The target is the Antitoxin Xre/MbcA/ParS-like toxin-binding domain-containing protein from Cyanophyceae.

Target sequence: MNALPLLAKEPALPIFTGGSISLKKLAEFMGVDRSVLAKIIQRDVRTVERDIASQSVGKRLQPLVYALKMLFELTNGDRDEIQRWLREPLIEWRGLSPLDCLTADKIDAVVNLVERIYHADSAGY

Starting binder: MEELRELFERLPTQEKLWIRNAVKIAKEDPDHPSAQAVLRKIGERSEQLSGLSPEEFQALIEMLKQ

All structures and binding outcomes described here were computed rather than measured.

The first variant combined p.Gln14Trp, p.Asn21His and p.Ser34His, and predicted binding fell sharply. No reliable complex emerged. Binder Gln14 had hydrogen-bonded to target Trp85 and Glu92, and binder Asn21 to the target backbone at Ile117 and Tyr118. Bulky rings may have crowded these sites, but no single mutation could be blamed.

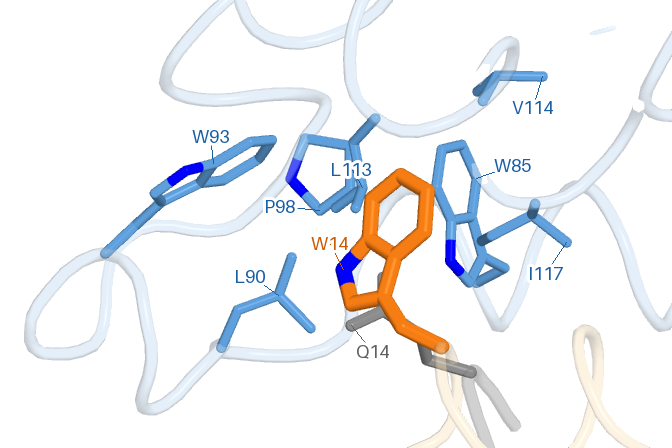
The p.Gln14Trp site near target Trp85, Leu90 and Ile117, with the old side chain gray, the new one orange and target residues blue. Dashes in these pictures mark polar contacts in a single prediction; the discussion ignores those that don't recur across predictions.

The binder with p.Glu15Arg, p.Arg20Ile and p.Ile42Val was predicted to fall far short of the starting design. Its placement was also uncertain. Binder Glu15 and Ile42 had contacted target Tyr125, while binder Arg20 had formed a salt bridge with target Glu81, which isoleucine cannot do.

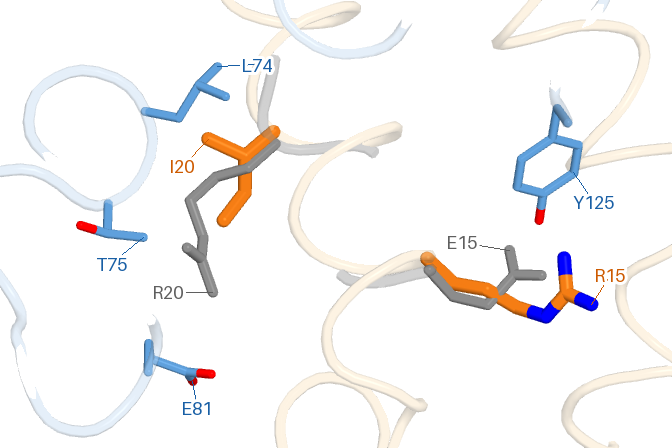
The p.Glu15Arg and p.Arg20Ile sites with target Glu81 and Tyr125.

Taken alone, p.Gln14Asn gave much tighter predicted binding and became the best design so far. The shorter amide kept its hydrogen bond to target Trp85, its backbone bond to Glu88 and its contact with Leu90. It gave up Glu92, Leu113 and Ile117 but now rested against Trp85. I suspect a compact amide fitted better here, though the contacts alone hardly explained so large a gain.

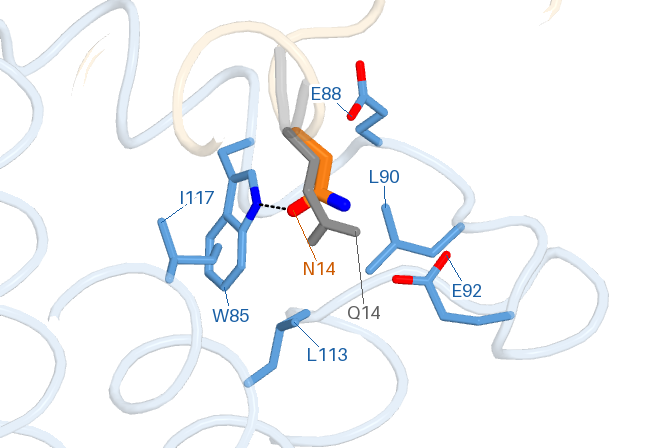
The p.Gln14Asn site with target Trp85, Glu88 and Leu90.

Adding p.Asn21Gln, p.Ala37Glu and p.Arg45Glu strengthened predicted binding, and all three were carried forward. On the binder's second helix, Gln21 lost a hydrogen bond to the target's Ile117 backbone but lay against Leu74, Ile117 and Tyr118. On the third, Glu37 reached target Ser122, while Glu45 largely let go of Tyr125. Binder Ile25 also settled against target His119 and Ala120, and binder Ser34 bonded to the Ala120 backbone. The credit belonged to the set.

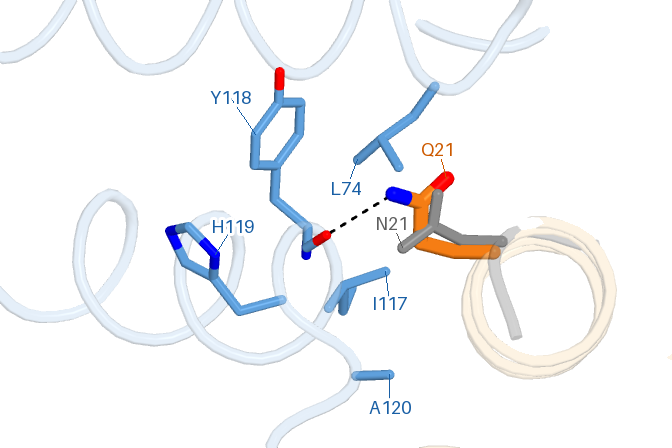
The p.Asn21Gln site with target Leu74, Ile117 and Tyr118.

For p.Ser34Leu, the prediction was weaker binding. Binder Ser34 had hydrogen-bonded to target Ser122 and the backbone of Ala120. Leucine, lacking a hydroxyl, merely grazed that stretch, and binder Ile25 lost Ala120 too. A small polar side chain seemed to suit the site.

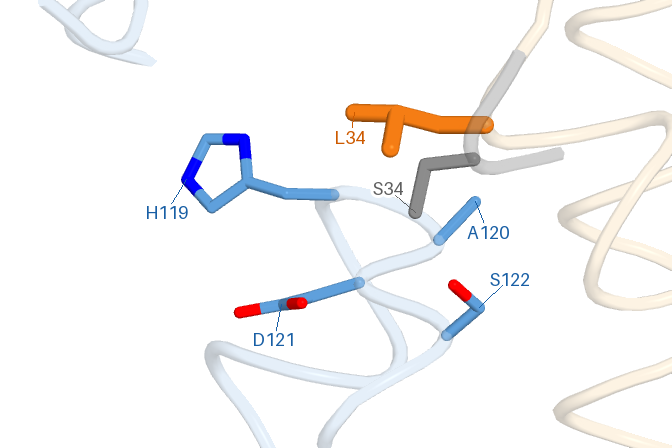
The p.Ser34Leu site with target His119, Ala120 and Ser122.

The binder with p.Ile19Val roughly matched the best design so far in predicted binding. Neither residue made lasting contact with the target. Binder Arg20 gained a hydrogen bond to the target's Leu74 backbone, without evident benefit.

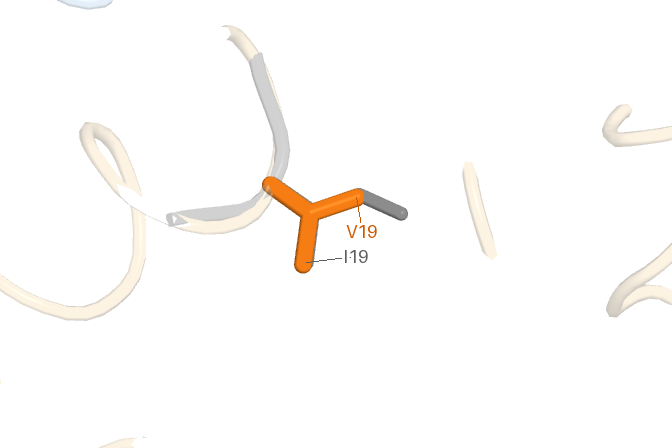
The p.Ile19Val site, with no target residue close enough to draw.

On its own, p.Thr13Val was expected to bind about as tightly as the best design so far. Like threonine, the similarly shaped valine lay against target Glu81 and Trp85 and bonded to Glu88 through its backbone, so the hydroxyl appeared dispensable.

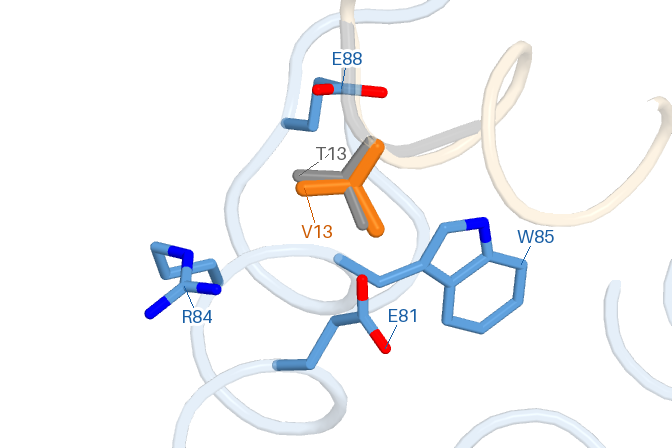
The p.Thr13Val site with target Glu81, Trp85 and Glu88.

With p.Leu7Ile, the binder was predicted to hold the target about as strongly. This position in its first helix stayed out of the interface with either isomer.

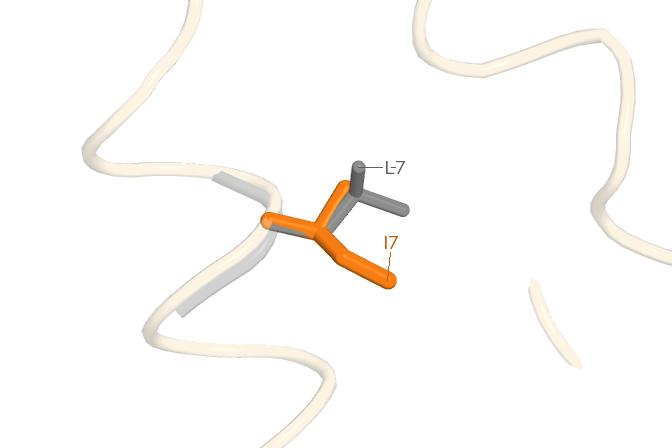
The p.Leu7Ile site, with no target residue within drawing range.

The call for p.Thr13Val, p.Ile42Val and p.Gly51Lys together was little change in predicted binding. Both valines preserved their predecessors' contacts, and binder Lys51, in a loop, did not engage the target. Binder Lys16 gained a salt bridge to target Glu81 but also approached the positive Arg84, perhaps cancelling any benefit.

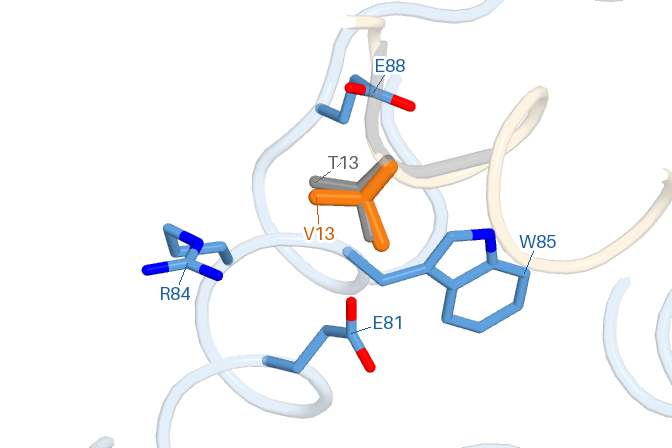
The p.Thr13Val site with target Glu81, Arg84 and Trp85.

The variant with p.Gln21Asn, p.Ser34Asn and p.Lys41Leu greatly underperformed the best design so far in predicted binding. Binder Asn21 regained a hydrogen bond to the target's Ile117 backbone but lost the packing against Ile117 and Tyr118. Binder Asn34 and Leu41 forfeited their bonds to the target backbone at Ala120 and Ser122, and binder Ile25 slipped off His119 and Ala120. New bonds to target Tyr125 apparently could not offset these combined losses.

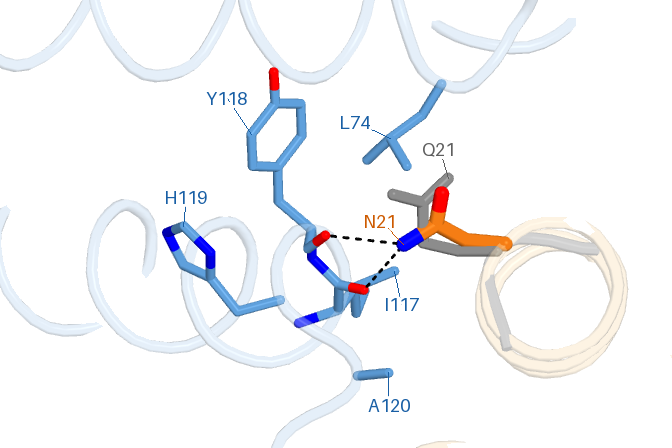
The p.Gln21Asn site with target Leu74, Ile117 and Tyr118.

Taken together, p.Ala22Ser, p.Glu28Ala and p.Ile42Val left predicted affinity about where it was. Binder residue 22 still only brushed target Ala120, residue 28 remained clear of the target, and Val42 maintained the hydrophobic contact with target Tyr125.

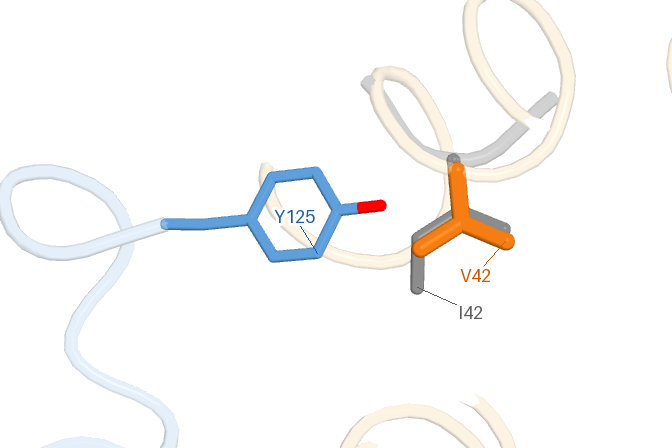
The p.Ile42Val site with target Tyr125.

When p.Arg20His was introduced, the binder was predicted to bind less strongly. Histidine, shorter and mostly uncharged, lost the salt bridge to target Glu81 and only skimmed Leu74 and Asn76. The missing charge pair was the likely cause.

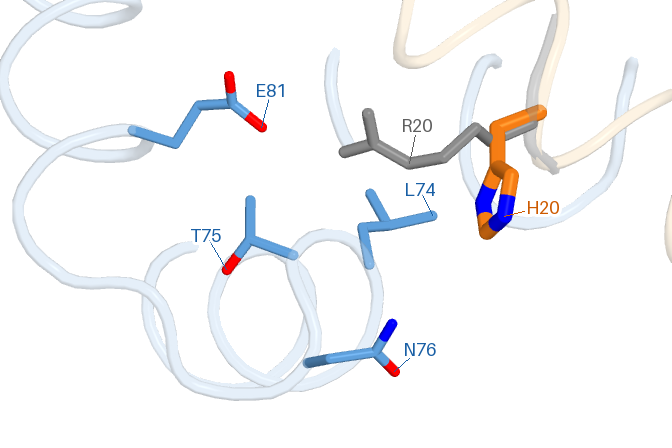
The p.Arg20His site with target Leu74, Asn76 and Glu81.

For p.Leu7Ile, p.Ile42Val and p.Ile61Val, predicted binding was essentially flat. Binder positions 7 and 61, in the first and fourth helices, lay outside the interface, and valine again stood in for isoleucine against target Tyr125.

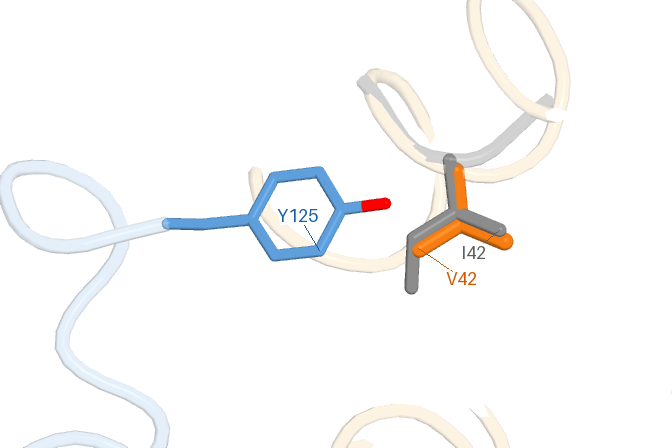
The p.Ile42Val site beside target Tyr125.

The binder with p.Ala22Trp, p.His32Thr and p.Ile42Met trailed the best design so far by a wide predicted margin. Binder Trp22 pressed against target Ala120, Thr32 lost a faint contact with target His119, and Met42 scarcely reached target Tyr125. Binder Ser34 lost its bonds to the target backbone, and binder Trp18 lost target Gly124. The new indole may have pushed this stretch away, although its effect was not isolated.

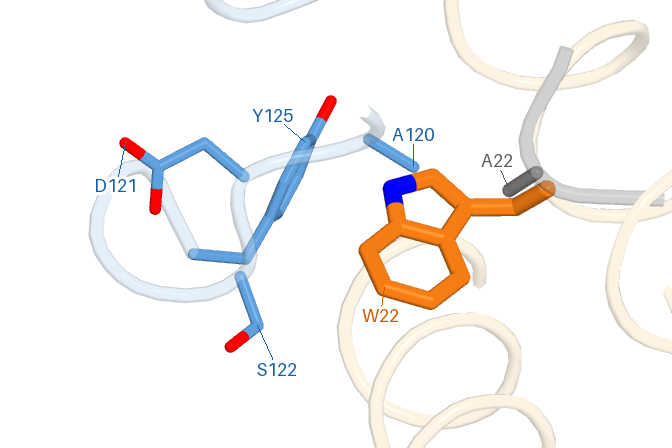
The p.Ala22Trp site with target Ala120, Ser122 and Tyr125.

By itself, p.Leu17Glu was expected to bind far less tightly. Binder Leu17 had rested on target Trp85, and with glutamate no dependable binding mode was found. Burying a carboxylate beside that ring, near target Glu81, was probably too costly.

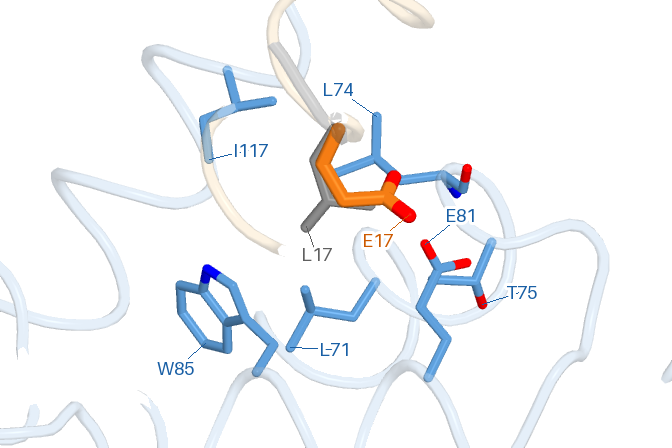
The p.Leu17Glu variant laid onto the earlier design's pose, with target Leu74, Glu81 and Trp85.

With p.Ile25Asn, the binder was predicted to bind much more weakly. Asparagine traded packing against target His119 and Ala120 for a hydrogen bond to the His119 backbone. Binder Gln21 and Val38 also lost their respective contacts with target Ile117 and Ala120. Hydrophobic coverage seemed to matter more here than added hydrogen bonds.

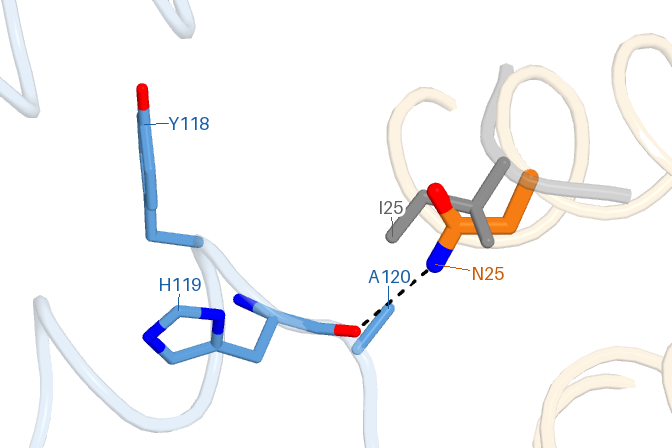
The p.Ile25Asn site with target Tyr118, His119 and Ala120.

The prediction for p.Arg20Lys was about the same binding. Lysine preserved the salt bridge to target Glu81, suggesting that a positive charge on a long side chain was enough.

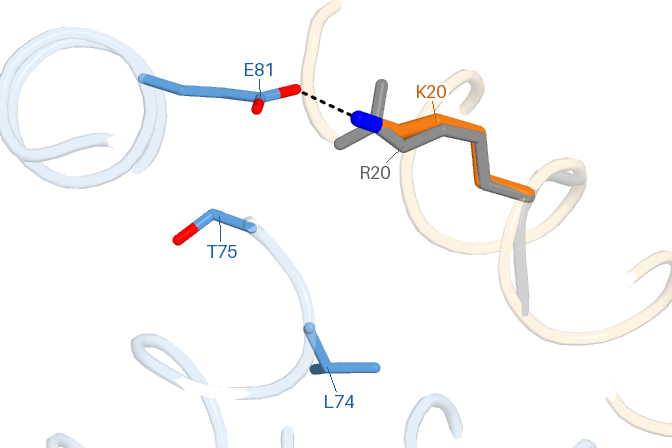
The p.Arg20Lys site with target Leu74, Thr75 and Glu81.

The best design overall carried p.Gln14Asn, p.Asn21Gln, p.Ala37Glu and p.Arg45Glu. It had a confidently modelled interface and was predicted to bind far better than the starting design.

Final binder: MEELRELFERLPTNEKLWIRQAVKIAKEDPDHPSAQEVLRKIGEESEQLSGLSPEEFQALIEMLKQ

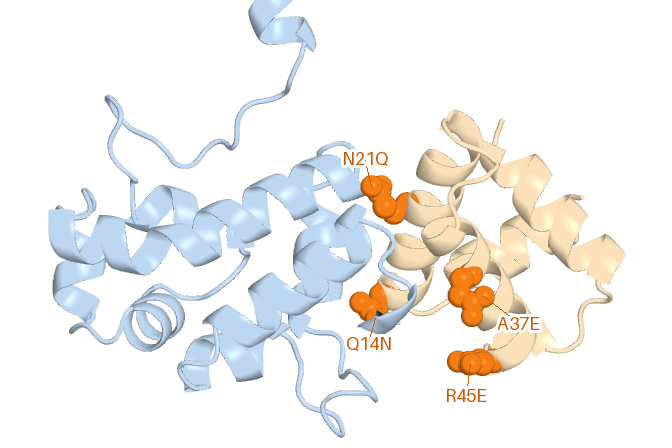
The whole final complex, with the target pale blue, the binder pale orange and side chains that differ from the start as orange spheres.

The predictions favored a binder that gripped this target with its second and third helices. On the second, they favored asparagine at 14 and leucine at 17 against target Trp85, threonine or valine at 13, and arginine or lysine at 20 opposite target Glu81. Isoleucine suited position 25, over target His119 and Ala120. Binder Trp18 spanned much of the target's Arg116 to Tyr125 stretch, though it was never varied, and Gln21 was supported only in combination with other mutations.

On the third helix, the favored arrangement had Ser34 and Lys41 hydrogen-bonding to the target backbone around Ser122, Glu37 and Val38 alongside, and isoleucine or valine at 42 against target Tyr125. Of these, only Ser34 was tested alone.

The changes to avoid were a negative charge at binder position 17, an amide at 25, loss of the positive charge at 20 and loss of the hydroxyl at 34. Bulky rings at 14, 21, 22 and 34 were also suspect, though seen only in combinations. Mild substitutions away from the interface left predicted binding essentially unchanged.